Mutations in a minibinder against AP4A hydrolase

The starting design was a helical minibinder of 65 residues, and its target was AP4A hydrolase from an unclassified member of the Microgenomates group. Every structure and binding effect described here was computed, not measured.

Target sequence: MRRVFSAGGAVFKIDRGETLWLIYRAKPSELYPEEIWRLPKGVIDQGESTESAAVREVQEETGVKAEVVKKIVDQRLVFKPRGESEKLFKVVSYFLMRGISEPDNPFSGEETAEVAWRSYKEARQRLSYAGEKKVLDLAAQLV

Starting design: RLPREYLKDPRFLRIFREAHRRYLAIERSPDGPTDEALEAFEDWASRAFEEAGFRDGLALWVELQ

Predicted starting complex, target first:
């Protein structure tokens, strides 16, 4: 069985009494020509805890330093490809996280075109993946 | 390790982009992904990579999502 473990987060901050959620737009590429908005996440490094990976990936993708508040959910994707000997198993662990600090300048990363803080409604509407919309729904219930 | 050299092959990139387009359409459906839609996608994607000669192509695609 081929296994991929990733971690990420629904990161919030309170701005003038309003809860805002962190999303980012991936840079378009030959692999992904569409406009894609998502929650920050990435592959857990060898020897790294799941929470540490979430914190690191949030900072790498968005420039935001965040702390883990609690676990939200694991999302699982399992495929059984034709002609291959192994199942494919992917898990993304999502954490509710509080934003601690932001970069001084507009963030620019290798894979990140734009970073945004949006209300729950606007963030949910903008996110490209139903699974991440569900993560955001759960996160908003916990804040 | 998965065959990352595929990422330089235009034939692989075309299948990769189509797989993402199809997967994104499932993710954007009003009711979200259904088991039927995901199974149909798996069947199509595995066949597409296999028939083009890209062993482990779907595994690489999954890793990169």
């Amino acid at each position: 069985m081929r296994r991929v473990f990733s971690a990420g987060g629904a990161v919030f901050k309170i701005d003038r009494g309003e809860t805002l959620w962190l999303i980012y737009r991936a840079k378009p590429s030959e692999l992904y020509p569409e406009e894609i908005w998502r929650l920050p996440k990435g592959v857990i490094d060898q020897g790294e805890s799941t929470e540490s990976a979430a914190v690191r990936e949030v900072q790498e993708e968005t420039g935001v330093k965040a702390e883990v508040v609690k676990k939200i959910v694991d999302q699982r994707l399992v495929f059984k490809p034709r002609g291959e000997s192994e199942k494919l198993f992917k898990v993304v662990s999502y954490f509710l996280m509080r934003g601690i600090s932001e970069p001084d300048n507009p963030f620019s990363g290798e894979e990140t075109a734009e970073v945004a803080w949006r209300s729950y409604k606007e963030a949910r509407q903008r996110l490209s993946y139903a699974g991440e919309k569900k993560v955001l729904d759960l996160a908003a219930q916990l804040v | 390790r998965l065959p990352r050299e595929y990422l330089k092959d235009p034939r692989f990139l075309r299948i990769f982009r189509e797989a993402h387009r199809r997967y994104l359409a499932i993710e954007r459906s009003p009711d979200g992904p259904t088991d039927e839609a995901l199974e149909a996608f798996e069947d199509w994607a595995s066949r597409a990579f296999e028939e083009a000669g890209f062993r482990d192509g779907l595994a690489l695609w999954v890793e990169l999502q």

The binder's second helix lay along target loops, with F16 against target L31 and Y32, and H20, Y23, L24 and E27 gathered around target Y129. Its third helix met the target from F79 to R82. The fourth helix rested on target strand residues V4, F79, L88 and K90, and the binder's terminal Q65 reached target Y32, R38 and K41.

Round 1 combined F16Y and E27I. When introduced into this binder, the pair greatly impaired predicted binding. Binder F16 had rested against target L31 and Y32, while binder E27 had hydrogen-bonded to the backbone of target A130 and G131. The variant could not be placed reliably. An added hydroxyl at 16 or the loss of a polar group at 27 could have been responsible.

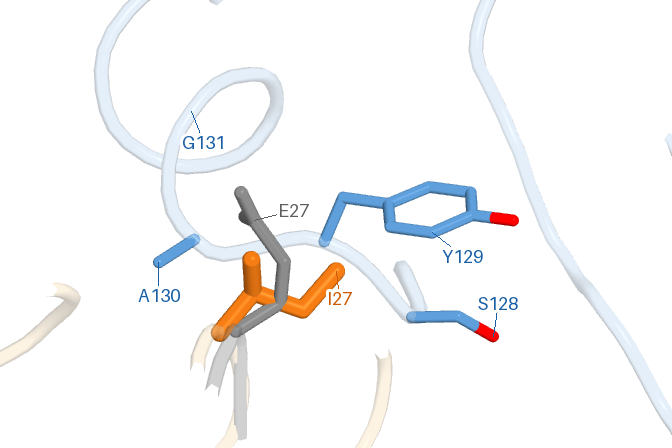
E27I overlaid on the earlier pose, with the old side chain gray, the new one orange and target S128, Y129, A130 and G131 blue. Dashes in these pictures mark polar contacts in a single prediction; the text counts only contacts that most of the models share.

In round 2, D56P and E63D together made the design a much looser predicted binder than the running best, still the starting design. Binder D56 had sat in a loop near the like charge of target E84, and binder E63 had touched target V4. No dependable pose emerged. Proline restricts the backbone and aspartate shortens the side chain, but their effects could not be separated.

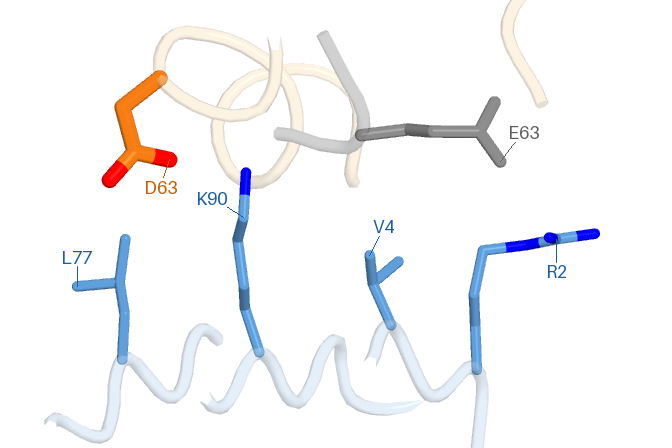
E63D overlaid on the earlier pose, near target R2, V4, L77 and K90.

Round 3 tried F41I, which hindered modelled binding. The phenylalanine on the binder's third helix had leaned on target F79, whereas isoleucine found no lasting contact. The shorter, branched side chain probably could not replace the meeting of aromatic rings.

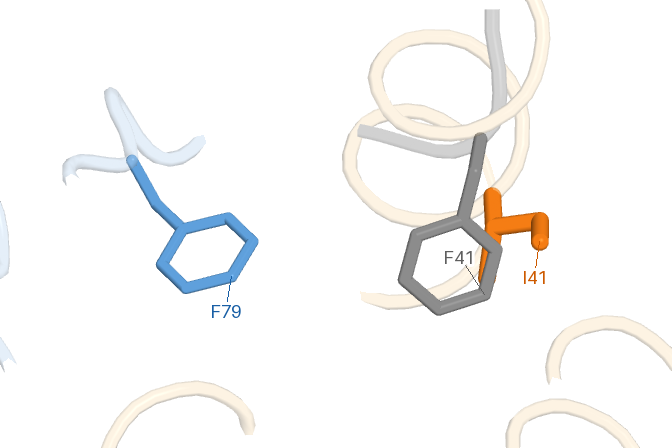
F41I beside target F79.

In round 4, the computed annotation for Q65N was affinity-reducing. Asparagine kept the terminal glutamine's packing and hydrogen bond with target Y32. Its backbone still bonded to target R38 and K41, and now to K90 as well. These contacts did not explain the decline.

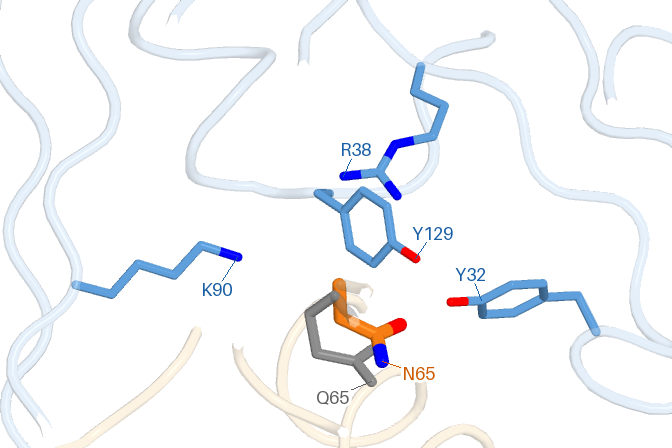
Q65N among target Y32, R38, K90 and Y129.

What L13M did to predicted binding in round 5 was weaken it. Leucine, on the second helix, had touched target E30, and methionine touched target L31 instead. Binder L7 lost its own contact with that leucine, and binder Q65 stopped packing against target Y32, though its backbone gained a hydrogen bond to target K90. The longer, more flexible side chain may have unsettled the fit around this target loop.

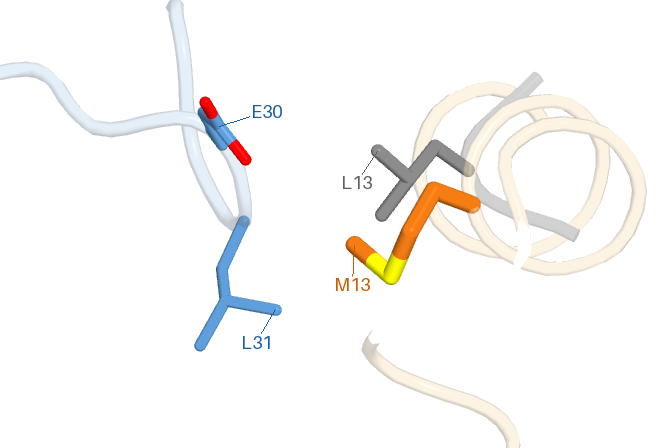
L13M beside target E30 and L31.

When introduced in round 6, L2H had essentially no effect on predicted binding. Leucine in the binder's opening loop had lain against target R2, and histidine held no consistent contact. That packing therefore seemed to contribute little, and the mutation was not kept.

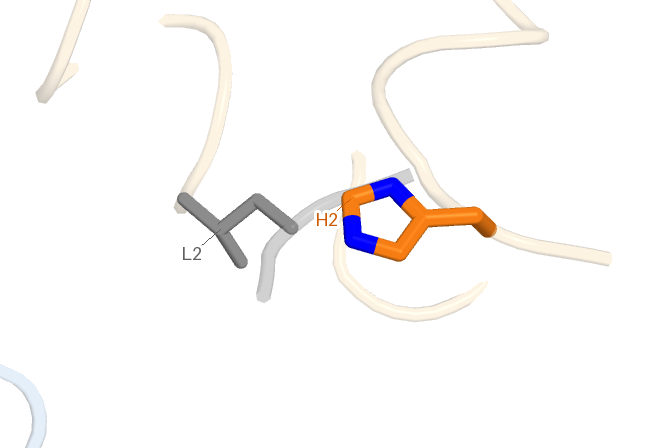
L2H with the old binder overlaid on the new pose and no target residue near enough to draw.

In round 7, L64F left the binder neither tighter nor looser than the running best in the prediction. This fourth-helix position kept its backbone hydrogen bond to target Y32, and the new ring reached target L31. Binder V62 meanwhile lost contact with target L88, perhaps offsetting the gain. Leucine stayed.

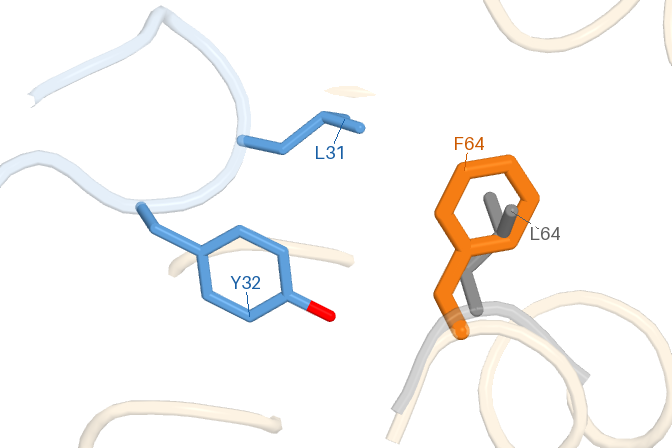
L64F beside target L31 and Y32.

Round 8 brought Q65D, which hindered computed binding. Aspartate made backbone hydrogen bonds to target Y32, K41 and K90, but lacked glutamine's side-chain bond and packing with that tyrosine. The bond to target R38 also went, as did binder V62's contact with target L88. A short, charged side chain seemed a poorer partner for the tyrosine, despite the basic residues nearby.

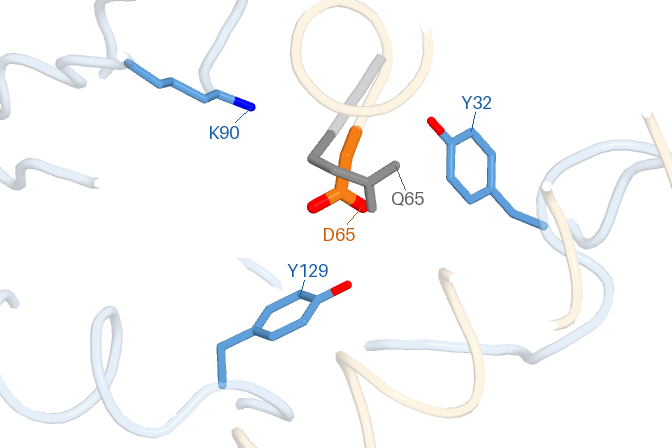
Q65D among target Y32, K90 and Y129.

In round 9, L58G was annotated as affinity-neutral in the prediction. Leucine on the fourth helix had sat against target P81 and L88, while glycine only grazed target F79. Binder F41 and E42 lost their packing with target F79 and K80 respectively, and the backbone of binder D56 gained a hydrogen bond to target S85. It was unclear why so much lost packing cost so little. The mutation was not carried forward.

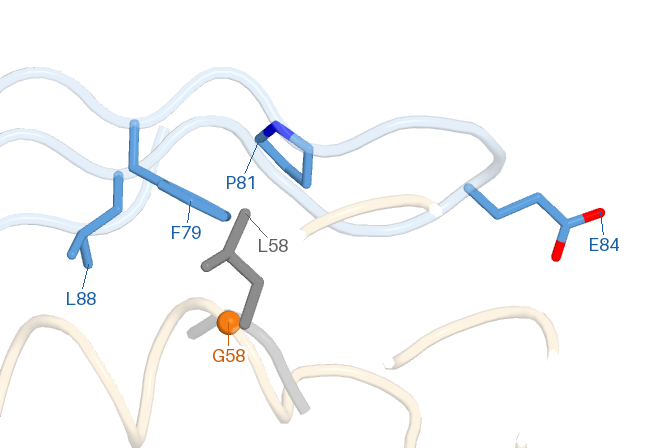
L58G among target F79, P81, E84 and L88.

What F16R did to modelled binding in round 10 was weaken it severely. The phenylalanine had nestled against target L31 and Y32, and with arginine there the binder had no trustworthy placement. A charged group was probably ill suited to this largely nonpolar patch.

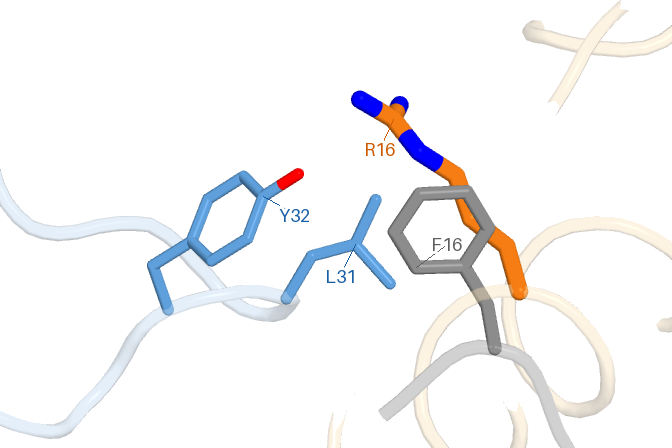
F16R beside target L31 and Y32.

When introduced in round 11, Q65G impaired predicted binding. Glycine made backbone hydrogen bonds to target Y32, R38 and K41 but had no side chain to lay against the tyrosine. Binder H20 also lost its hydrogen bonds to target E34 and Y129, and binder V62 came off target L88. The glutamine may have helped steady the surrounding interface.

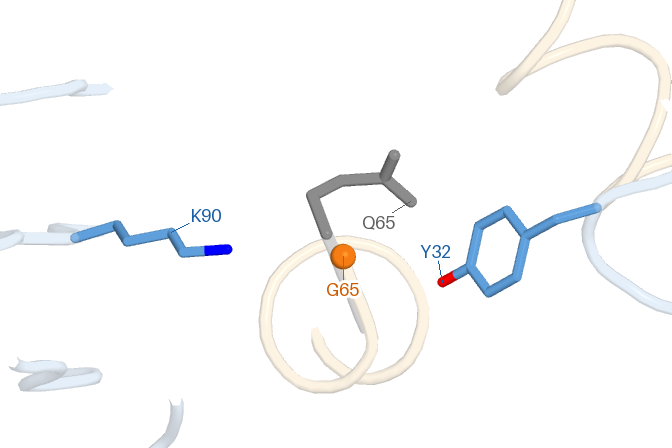
Q65G near target Y32 and K90.

In round 12, E27Q made the design a tighter predicted binder than the running best, and replaced it. Glutamine on the second helix kept the packing against target Y129 and a hydrogen bond to the backbone of target A130. The bond to target G131 and the backbone-to-backbone bond with A130 disappeared, so the contacts alone did not explain the gain. A neutral amide may be less costly to shield from water than a carboxylate.

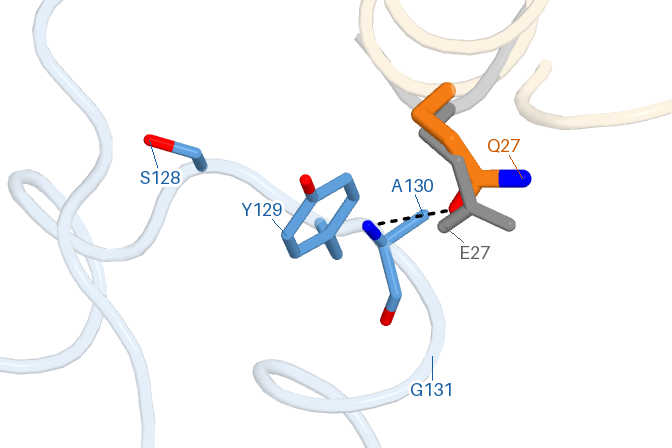
E27Q beside target S128, Y129, A130 and G131.

Round 13 added L13I to the E27Q design, and it helped computed binding. Leucine had touched only target E30, whereas isoleucine touched both E30 and L31. Farther along the helix, binder R28 gained a salt bridge with target E34. The branched side chain may have seated the helix better against this loop. The running best now carried E27Q and L13I.

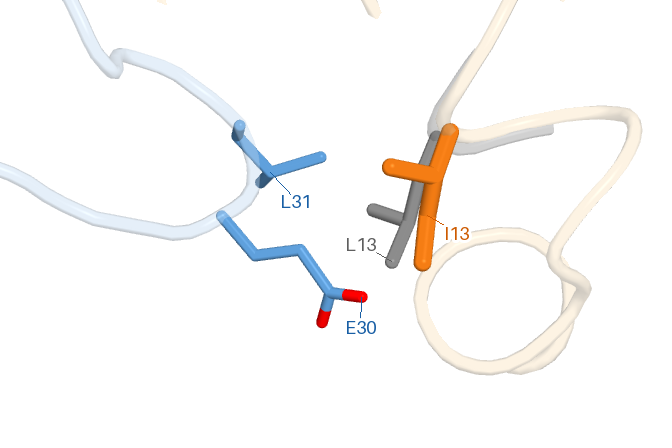
L13I beside target E30 and L31.

In round 14, the predicted annotation for F16K was strongly affinity-reducing. With lysine replacing the ring that had met target L31 and Y32, no reliable binding arrangement was found. As with arginine, the likely cause was the exchange of nonpolar packing for a flexible, charged chain.

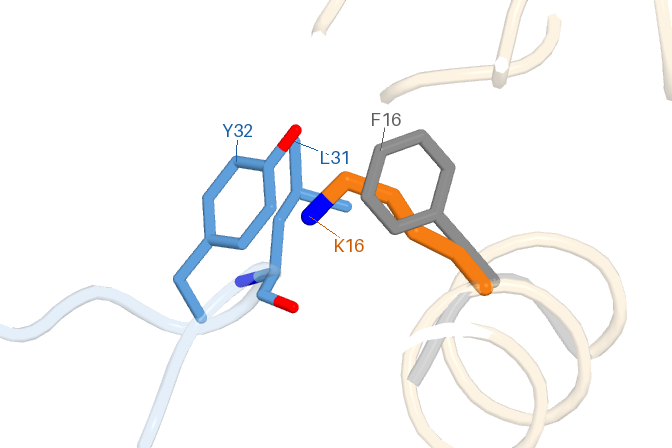
F16K overlaid on the earlier pose, beside target L31 and Y32.

Round 15 paired I13A with E42K, and what they did to predicted binding was strengthen it. Alanine only brushed target L31, giving up isoleucine's packing there and at target E30. Lysine, on the third helix, stayed against target F79 but lost glutamate's packing and hydrogen bond with target K80. Binder L58 shifted from target L88 to F79, while binder L7 and F41 lost touch with target L31 and F79 respectively. These changes, mostly losses, did not account for the improvement, and neither mutation could be credited alone. Both joined E27Q in the running best.

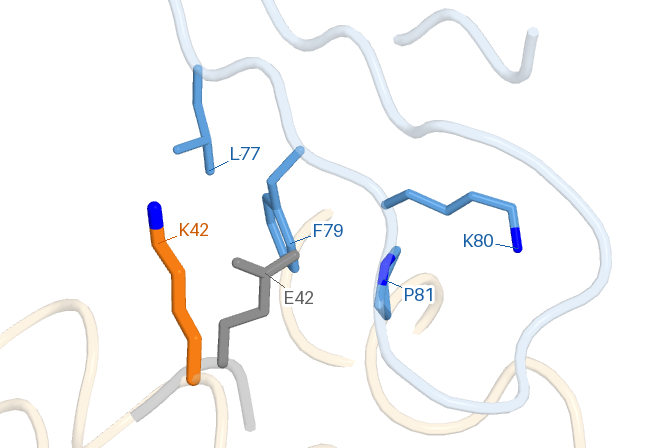
E42K near target L77, F79, K80 and P81.

When introduced in round 16, E63A had no appreciable effect on modelled binding. This fourth-helix position traded packing against target V4 for a backbone hydrogen bond to target K90. The backbone of binder R1 bonded to target R2 and binder D56 met target E84, while binder S46 lost its bond to the backbone of target R82. Gains and losses may have balanced, and glutamate stayed.

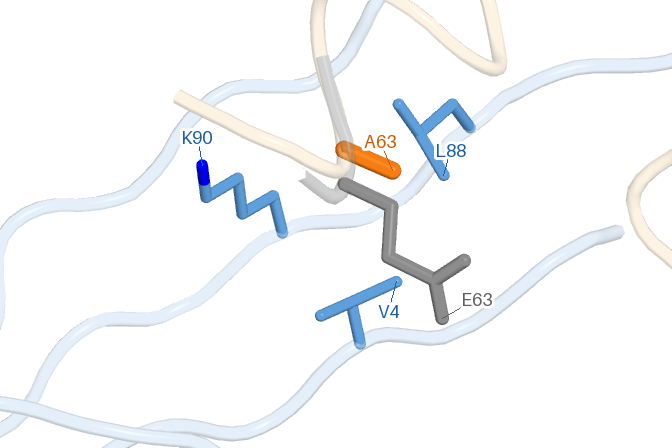
E63A among target V4, L88 and K90.

The best design overall came from round 15. It differed from the start by L13A, E27Q and E42K and was predicted to bind far better, with a confidently modelled interface.

Final design: RLPREYLKDPRFARIFREAHRRYLAIQRSPDGPTDEALEAFKDWASRAFEEAGFRDGLALWVELQ

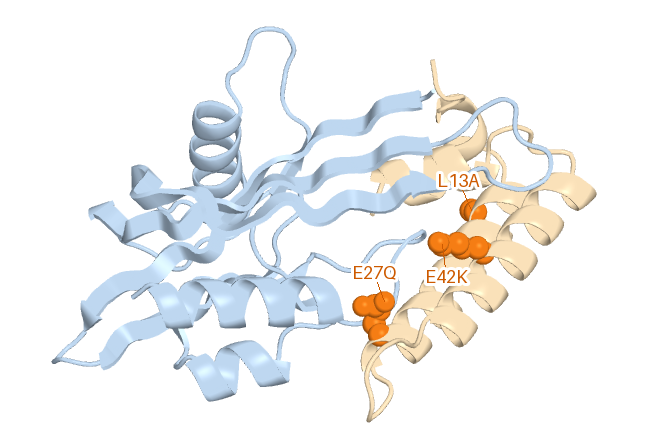
The whole final complex, with the target pale blue, the binder pale orange and the side chains changed by L13A, E27Q and E42K as orange spheres.

For this target, the predictions favored a binder that covered target L31, Y32 and Y129. They preferred phenylalanine at binder position 16, and glutamine at 65 over asparagine, aspartate or glycine. At binder position 27, beside target Y129 and A130, neutral glutamine did better than glutamate. Binder R17, H20, Y23, L24 and V62 also lined the final interface, though they were never varied.

Near target F79, phenylalanine did better than isoleucine at binder position 41, although that contact was absent from the final design. Binder position 13 followed no simple size rule: isoleucine was favored over leucine, methionine was disfavored, and alanine was tested only alongside lysine at 42. Binder positions 2, 58, 63 and 64 each tolerated a substitution without benefit. The predictions argued against shortening the binder's terminal glutamine and, most strongly, against replacing its F16 ring with a positive charge.